Interviewer: The target is a glyoxalase from the Terrabacteria group, possibly a single domain of it.

Target sequence: MDHAVVHFEIVGDDPEALAQFYTELLGWKIEKMPGFTDYWAIDTGGEGPMGGMMKREAPQQTGLNYVAVEDVEGYAAKAVELGGQMVMGKTEVQGMGWFCVIIDPQGNPFGIWQCMEQQGCCCGCDTE

Starting nanobody, numbered sequentially: EVQLVESGGGLVQAGGSLRLSCVASGITLSAYLNAWYRQPPGNERDWVATIRQGITANADSVKGRFTVSRDNAKNTLYLQMNSLEPEDTATYYCWDFSWIIWGQGTLVTVSS

Structure prediction before any mutation:
């Protein structure tokens, strides 16, 4: 597995206005997700990862990058051994996979993502 | 001056309940990312539970027994601990992402 970034997040104080900015600048297709509070899916139209956009809830909040891994629990444990800090343990995203949130040794948060075995895409960007 | 202060620990019999509080002073708790950890005697600090924008997660060892919550109006993070077991004996720490800081800890002792 190529441990690639498979999902990115952008946060904003006014996500609808921010979505308009990115749509006008880059042509991204940004749609609010049904069943989620203040979360928008970002389709860049290219071969790279899809993203998410969410409302800023705290002043220091940044969006996370999510890196694909074979096993989120094993990689979270290894991250702690390497000097990181697990701050959110294995969490299921309905029907898509699991993630953990980790702080690296210099204080940067990021996610690790484990795709469900029957999914065709780790980020859920493929409709099939 | 920036502090997180845990309280609510103490001695409790197995099967009992406790509610821990973590009050922030000098800062406003993040509405984004807060966590509880615990350090059993003679062991390393372990993750217990996290709340991230209203989504919660718990370590397997406490799933179904512990509940994390946040009251933004009181600037307070909570951990409701039910069905306590002797293995839950530890010093409990709260953590806040906004300033990447820890509290001083509150001791929970669960007797059999």
């Amino acid at each position: 597995m190529d441990h690639a970034v498979v999902h990115f997040e952008i946060v904003g104080d006014d996500p609808e206005a921010l979505a308009q900015f990115y749509t006008e600048l880059l042509g991204w297709k940004i749609e609010k997700m049904p069943g989620f509070t203040d979360y928008w899916a970002i389709d860049t139209g290219g071969e790279g990862p899809m993203g998410g956009m969410m409302k800023r809830e705290a002043p220091q909040q940044t969006g996370l990058n999510y890196v694909a891994v074979e096993d989120v629990e094993g990689y979270a444990a290894k991250a702690v051994e390497l000097g990181g800090q697990m701050v959110m343990g294995k969490t299921e995203v309905q029907g898509m996979g699991w993630f953990c949130v980790i702080i690296d040794p210099q204080g940067n948060p990021f996610g690790i993502w484990q795709c469900m075995e029957q999914q065709g895409c780790c980020c859920g960007c493929d409709t099939e | 001056e920036v502090q997180l202060v845990e309280s609510g620990g103490g001695l409790v019999q197995a099967g009992g309940s406790l509610r821990l509080s973590c009050v922030a002073s000098g800062i406003t708790l993040s509405a984004y990312l807060n966590a509880w950890y615990r350090q059993p005697p003679g062991n390393e600090r372990d993750w217990v539970a996290t709340i991230r924008q209203g989504i919660t997660a718990n370590a397997d060892s406490v799933k179904g027994r512990f509940t994390v919550s946040r009251d933004n109006a009181k600037n307070t993070l909570y951990l409701q601990m039910n069905s306590l077991e002797p293995e839950d004996t530890a010093t409990y720490y709260c953590w806040d992402f906004s300033w990447i800081i820890w509290g001083q800890g509150t001791l929970v002792t669960v007797s059999s």

Designer: All structures and binding outcomes here are computed predictions rather than measurements.

Interviewer: Round 1 is Arg52Met, in the nanobody's CDR2. The arginine makes a salt bridge with target Glu9, hydrogen-bonds to Tyr66 and rests against Met88. What happens?

Designer: The variant is a better predicted binder and becomes the parent. Met52 gives up the polar bonds but touches target Met88, Phe99 and Val101. A flexible, uncharged chain probably suits that hydrophobic cluster.

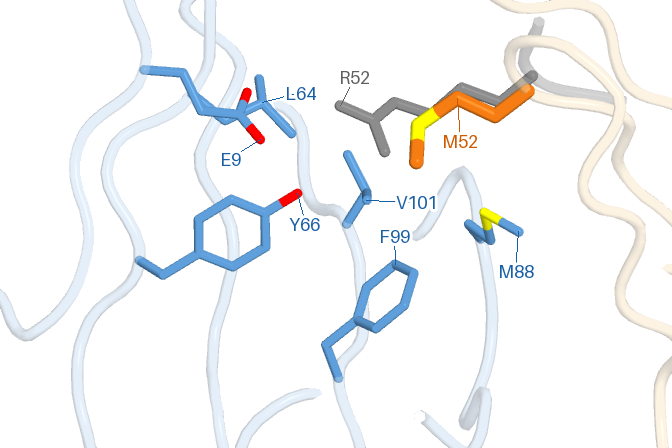
Arg52Met near target Glu9, Met88, Phe99 and Val101, with the old side chain gray, the new one orange and target residues blue. Each close-up shows one of several predicted models, with close polar atoms joined by dashes; a bond that most other predictions lack is treated as absent in the text.

Interviewer: Round 2 is Leu33Phe in CDR1, where the leucine only grazes target Val87.

Designer: It is inferior by the score, so the parent stays. Phe33 reaches target Val87, Met88 and Val101, but the nanobody's Met52 loses its contacts with the cluster. The ring seems to compete for the same space.

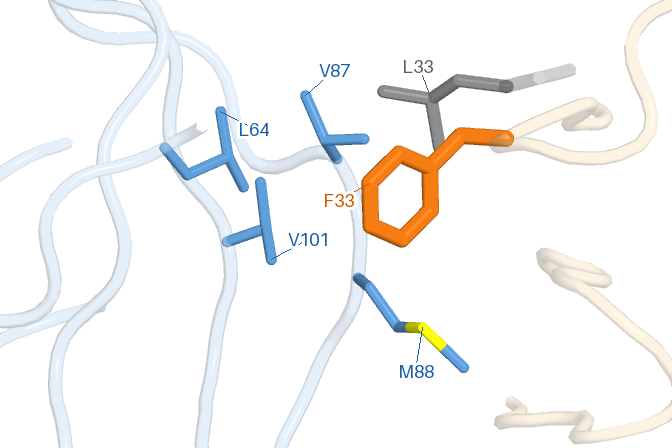
Leu33Phe beside target Val87, Met88 and Val101.

Interviewer: What about round 3, Ser30Glu+Thr50Trp? Ser30 in CDR1 brushes target Ala58. Thr50 in CDR2 hydrogen-bonds to the backbone of target Val87 and touches Val87 and Met88.

Designer: The pair is predicted to destabilize the complex severely and is dropped. No reliable pose emerges. Tryptophan may be too large for the threonine's place, but the mutations aren't separated.

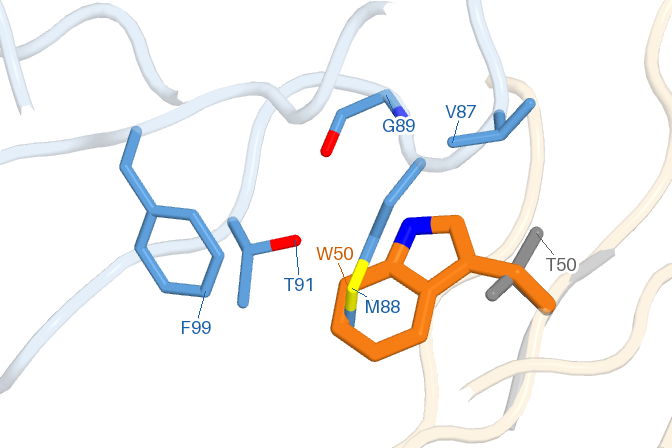
Thr50Trp near target Val87 and Met88, with the variant laid onto the earlier pose.

Interviewer: Round 4 tries Ala57Ser in CDR2. The alanine lies against target Met88.

Designer: This is a far poorer predicted binder, and the parent stands. The model cannot place it with confidence, so there are no contacts to explain why one hydroxyl costs so much.

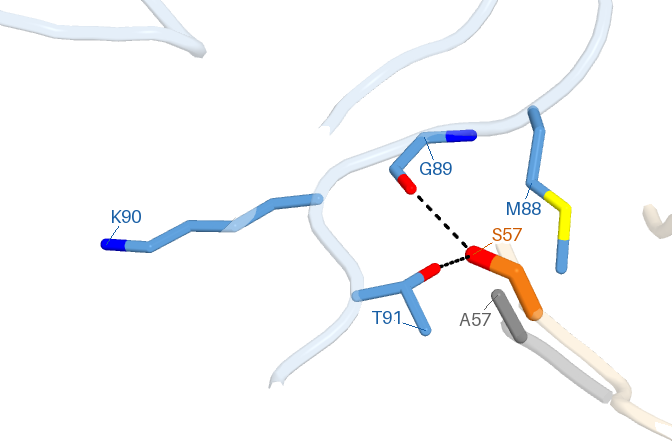
Ala57Ser near target Met88, Gly89 and Thr91.

Interviewer: Round 5 is Ala31Thr+Gln53Leu. Ala31 in CDR1 touches target Glu57, while Gln53 in CDR2 skims target Met54, Lys55, Glu57 and Gln61.

Designer: The variant is far superior by the score and takes over as parent. Thr31 touches target Thr37 and hydrogen-bonds to Glu57 through both side chain and backbone. Leu53 settles against target Phe36 and Tyr39, and the nanobody's Ser30 also bonds to Glu57. Hydroxyls facing an acid and leucine facing aromatic rings are both plausible gains, though neither mutation is isolated.

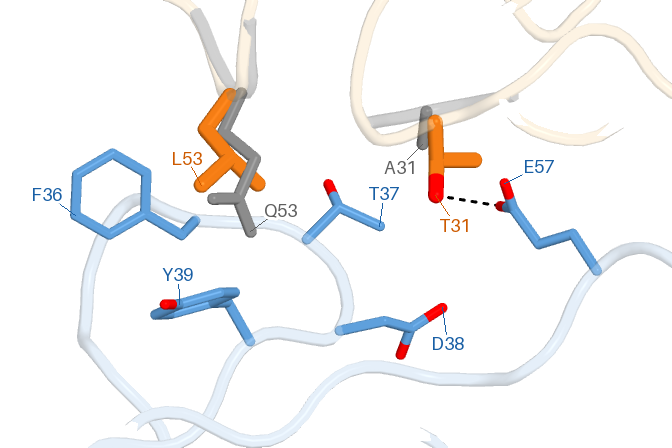
Ala31Thr+Gln53Leu with target Phe36, Thr37, Tyr39 and Glu57, the old binder laid onto the new pose.

Interviewer: In round 6 we have Met52Ile+Phe97Val. Met52 contacts target Met88 and Phe99, and Phe97 in CDR3 contacts target Leu64 and Pro109.

Designer: Predicted binding is much poorer, and both are discarded. There is no dependable pose. Shorter, branched side chains may fail to fill these spots, but I can't say which matters more.

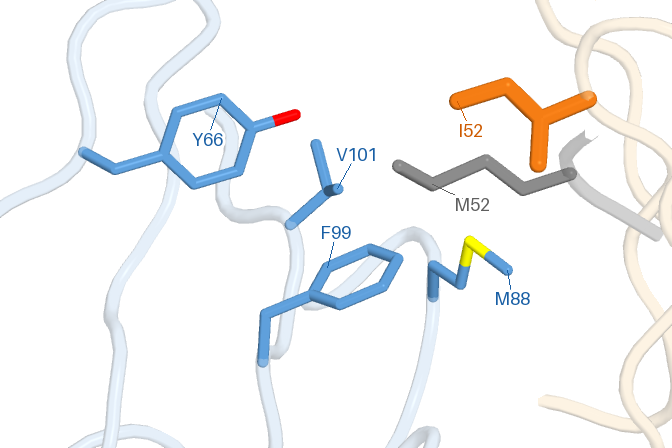
Met52Ile near target Met88, Phe99 and Val101.

Interviewer: Round 7 pairs Thr50Trp+Phe97Ala. Thr50 bonds to the target's Val87 backbone and touches Met88, while Phe97 lies on Leu64 and Pro109.

Designer: By the score it is far inferior, leaving the parent unchanged. Again the pose is unresolved. Both variants carrying Trp50 fare this way, which suggests crowding, although each has a second mutation.

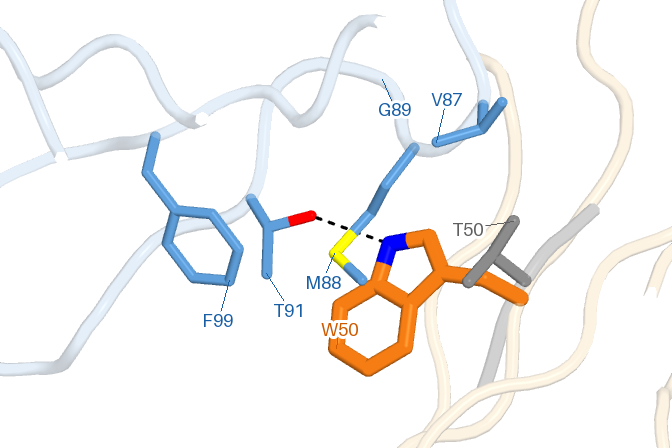
Thr50Trp near target Val87, Met88 and Gly89.

Interviewer: Round 8 is Tyr32Leu+Leu33Phe, both in CDR1. Tyr32 hydrogen-bonds to target Glu9 and leans on Tyr39 and Met54. Leu33 touches target Val87.

Designer: A large destabilization is predicted, so neither is kept. The model finds no convincing placement. Leucine cannot make the tyrosine's hydrogen bond, and Phe33 was already unfavorable alone, so both may contribute.

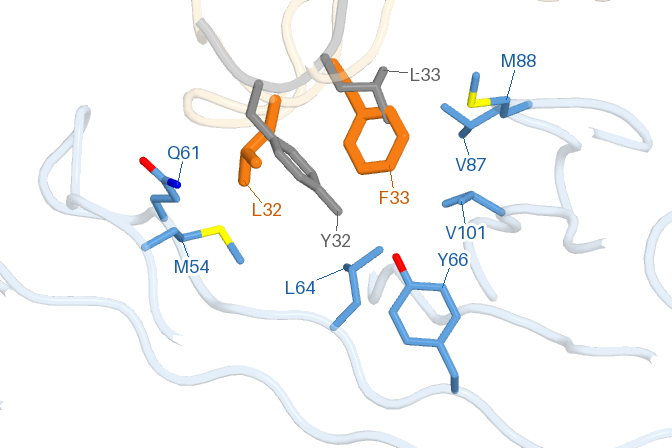
Tyr32Leu+Leu33Phe near target Met54, Val87 and Met88.

Interviewer: And round 9, Ser30Ile+Tyr32Ser? Ser30 bonds to target Glu57, and Tyr32 meets target Glu9, Tyr39 and Met54.

Designer: That gives a much poorer predicted binder, which is set aside. Its pose is uncertain too. Removing a hydroxyl at one position and a ring at the other probably leaves CDR1 little to hold on with.

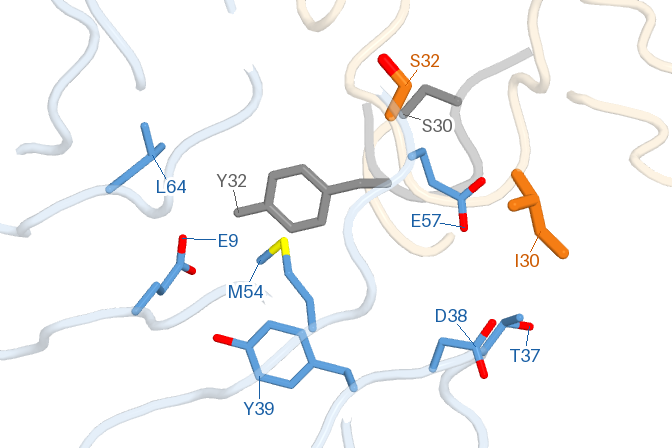
Ser30Ile+Tyr32Ser near target Glu9, Tyr39, Met54 and Glu57.

Interviewer: Round 10 changes CDR3 with Trp95Ile+Phe97Tyr. Trp95 covers target Val87 and Ile103, and Phe97 covers Leu64 and Pro109.

Designer: The result is inferior by the score, and the parent remains. Ile95 makes no lasting contact, while Tyr97 moves over to target Val87 and Ile103. The tyrosine may partly fill the tryptophan's place, at the cost of leaving its own.

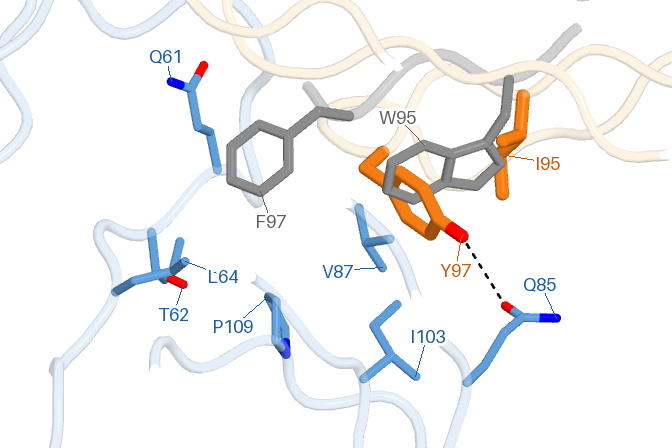
Trp95Ile+Phe97Tyr with target Leu64, Val87, Ile103 and Pro109.

Interviewer: Round 11 is Ala57Ser+Ile100Gln. Ala57 sits on target Met88, and Ile100 in CDR3 has no persistent contact.

Designer: This pair is predicted to stabilize the complex, making it the new parent. Ser57 keeps Met88 and hydrogen-bonds to target Thr91 and the Gly89 backbone. Gln100 bonds to the target's Gly107 backbone, and the nanobody's Trp99 to the Glu57 backbone. These added bonds probably help. Ala57Ser alone fared very poorly in round 4, so its effect apparently depends on Gln100 or on the round 5 mutations.

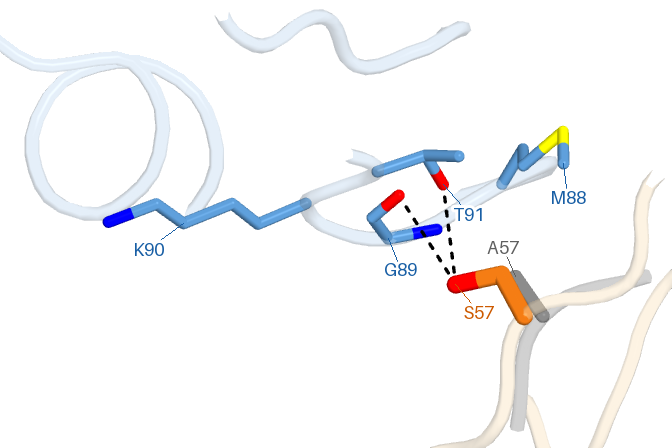
Ala57Ser with target Met88, Gly89 and Thr91.

Interviewer: Round 12 brings Leu53Gly+Phe97Trp. Leu53 rests on target Phe36 and Tyr39, and Phe97 on Leu64 and Pro109.

Designer: It is far inferior by the score and isn't carried forward. Trp97 adds target Val87 and Val101 to the old contacts, but Gly53 holds nothing steadily. Losing the leucine may outweigh the larger ring, or the ring may itself disturb the fit.

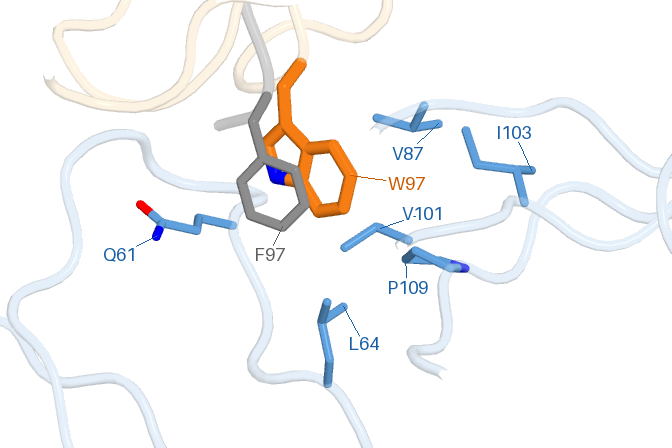
Phe97Trp among target Leu64, Val87, Val101 and Pro109.

Interviewer: Round 13 alters the same two residues, with the same starting contacts: Leu53Tyr+Phe97Pro.

Designer: The model predicts a far poorer binder, so the parent holds. Tyr53 touches target Met54 instead of Phe36 and Tyr39, and Pro97 has no stable partner. Tyrosine may not fit the leucine's niche, and proline could distort CDR3.

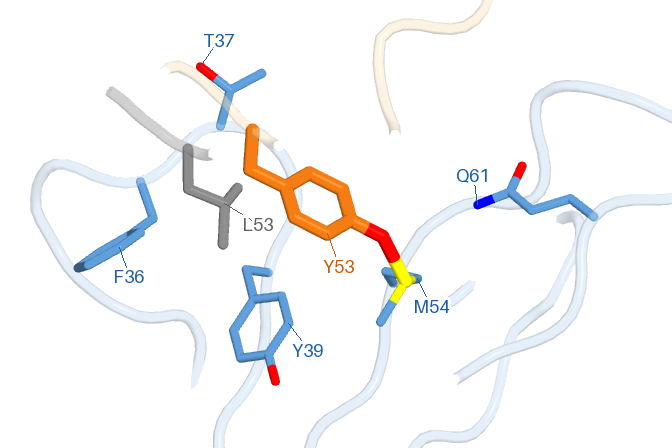
Leu53Tyr near target Phe36, Tyr39 and Met54.

Interviewer: Round 14 is Trp95Gln alone, at the residue covering target Val87 and Ile103.

Designer: It is predicted to destabilize the complex greatly and is rejected. Gln95 finds no steady contact, and the nanobody's framework Tyr37 loses its hydrogen bond to target Gln85. As with Ile95, the smaller side chain doesn't engage, suggesting this hydrophobic patch needs a broad ring.

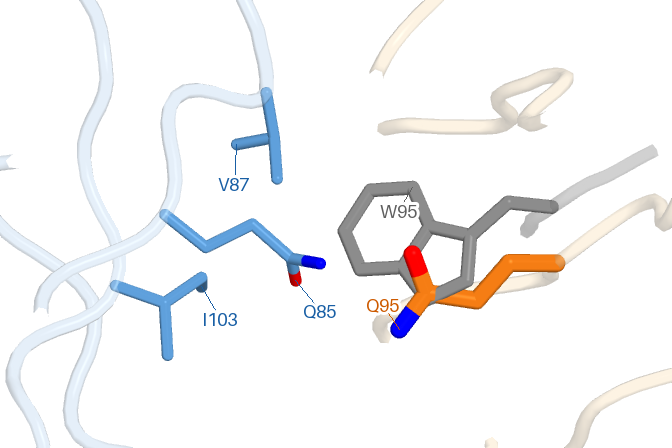
Trp95Gln near target Gln85, Val87 and Ile103.

Interviewer: What does Thr56Pro+Ser98Asp do in round 15? Thr56 in CDR2 hardly reaches target Met88. Ser98 in CDR3 hydrogen-bonds to target Glu57 and Gln61.

Designer: It makes a poorer predicted binder, and we keep the parent. The pose shifts, Pro56 has no regular contact, and Asp98 touches target Gln60 instead. The nanobody's Ser30 and Thr31 lose hydrogen bonds to Glu57. Repulsion between aspartate and that glutamate is plausible, though proline may contribute.

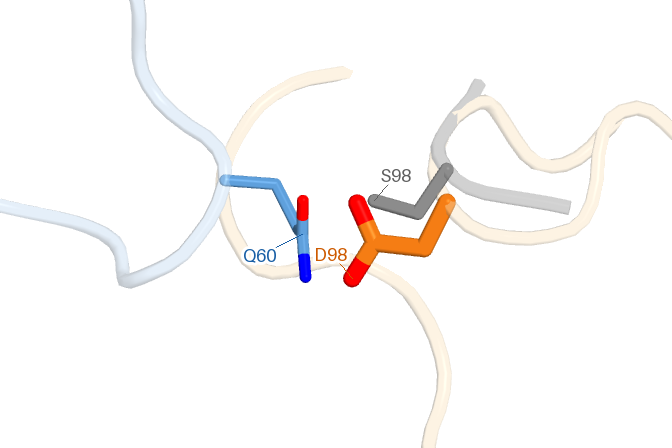
Ser98Asp by target Gln60, with the old binder laid onto the new pose.

Interviewer: Round 16 is Ser57Met+Ser98Pro. Ser57 touches target Met88 and bonds to Gly89 and Thr91, while Ser98 bonds to Glu57 and Gln61.

Designer: The score puts it far below the parent, which stays. Met57 lies against target Met88 and Thr91 without hydrogen bonds, and Pro98 merely brushes Gln60. Losing the bonds of both serines is the likely cost.

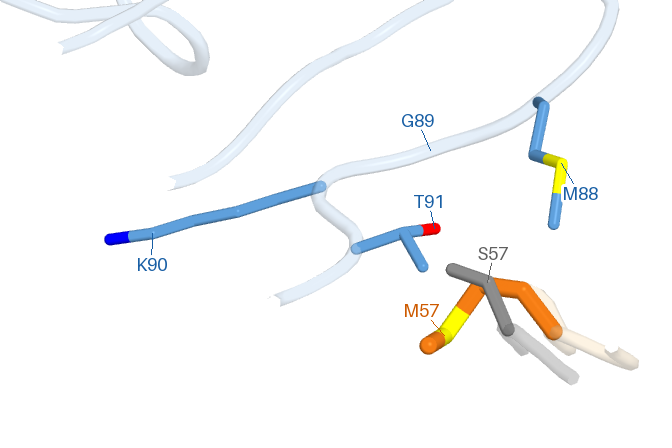
Ser57Met with target Met88, Gly89 and Thr91.

Interviewer: Round 17 tries Ser57Tyr by itself, at the serine that bonds to target Gly89 and Thr91.

Designer: This is predicted to destabilize the complex and is left out. Tyr57 touches target Met88 and Thr91 but makes neither bond. The pose moves, and CDR1 loses hydrogen bonds to target Glu57. Like methionine, tyrosine seems too long to stand in for serine.

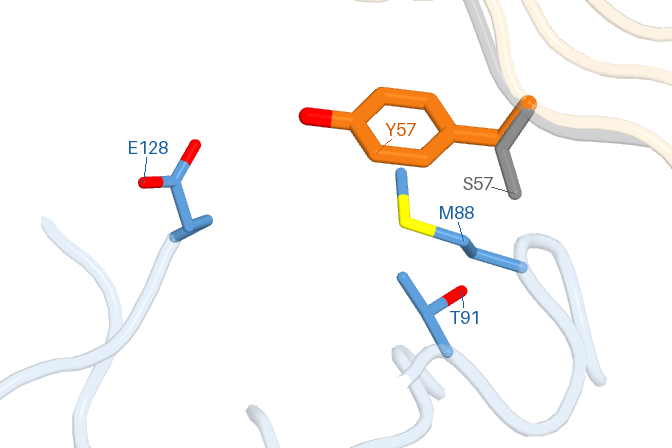
Ser57Tyr near target Met88 and Thr91, with the old binder laid onto the new pose.

Interviewer: Round 18 is Phe97Ile, replacing the ring that sits on target Leu64 and Pro109.

Designer: The two are about level by the score, so the parent is retained. Ile97 only grazes Pro109, but the nanobody's Tyr32 picks up target Leu64, perhaps compensating. The ring appears dispensable, which cautions against blaming position 97 for the earlier paired losses.

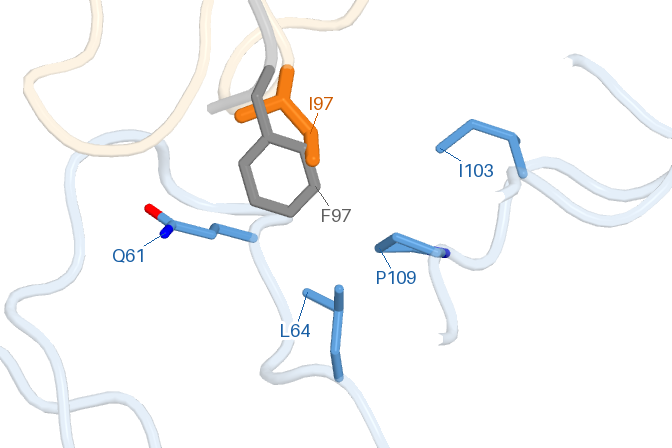
Phe97Ile near target Leu64 and Pro109.

Interviewer: Round 19 is Thr31Ala+Ser98Asp. Thr31 touches target Thr37 and bonds to Glu57, and Ser98 bonds to Glu57 and Gln61.

Designer: The variant is a poorer predicted binder and is not adopted. Ala31 still touches Glu57 but forms no hydrogen bonds, and Asp98 again meets target Gln60. The nanobody's Ser30 also loses its bond. Stripping hydroxyls from around Glu57 while adding a negative charge probably explains it.

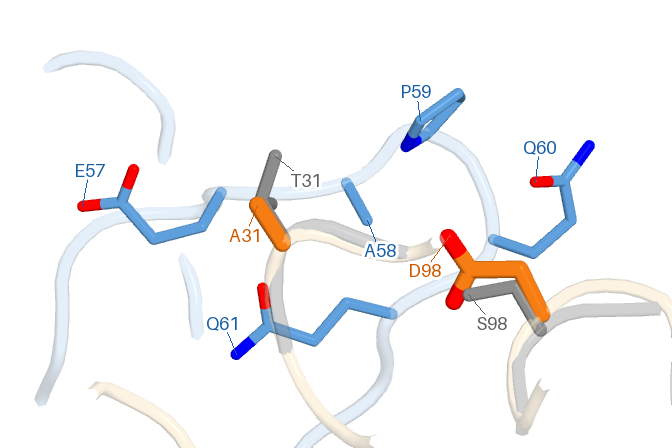
Thr31Ala+Ser98Asp near target Glu57, Gln60 and Gln61, with the old binder laid onto the new pose.

Interviewer: Which design is best overall?

Designer: The round 11 parent, carrying Ala31Thr+Arg52Met+Gln53Leu+Ala57Ser+Ile100Gln. It is a far better predicted binder than the start, with a confidently modelled interface.

Its sequence: EVQLVESGGGLVQAGGSLRLSCVASGITLSTYLNAWYRQPPGNERDWVATIMLGITSNADSVKGRFTVSRDNAKNTLYLQMNSLEPEDTATYYCWDFSWQIWGQGTLVTVSS

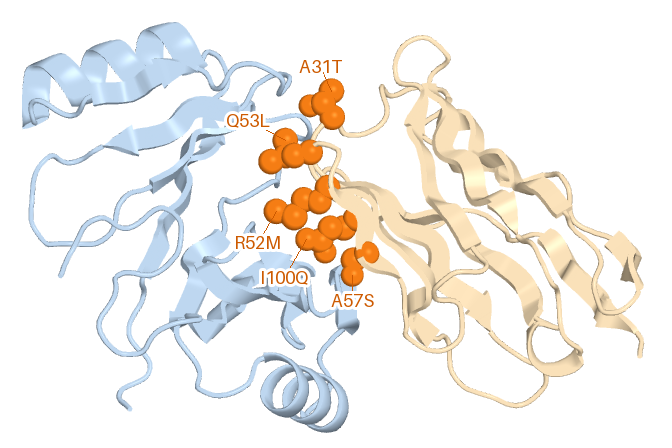
The whole final complex, with the target pale blue, the binder pale orange and side chains that differ from the start as orange spheres.

Interviewer: So what does this target want from a binder?

Designer: The predictions favor well-fitted hydrophobic side chains on its nonpolar patches: Met52 against target Met88 and Phe99, Leu53 against Phe36 and Tyr39, and Trp95 over Val87 and Ile103. The nanobody's Tyr32 covers target Tyr39 and Met54, while position 97 accepts phenylalanine or isoleucine. Framework Tyr37, Trp47 and Trp102, never varied, meet the target from Gln85 to Gly89.

They also favor small hydroxyl side chains: Ser30, Thr31 and Ser98 around target Glu57, Thr50 at the Val87 backbone, and Ser57 at Gly89 and Thr91. That last serine helps only in combination, in a design where Gln100 reaches the target's Gly107 backbone.

They argue against extra bulk at nanobody positions 33 and 57 and against shrinking Trp95. On the less certain evidence of paired mutations, they also disfavor tryptophan at 50, replacing Tyr32 or Leu53, and placing an acid near target Glu57.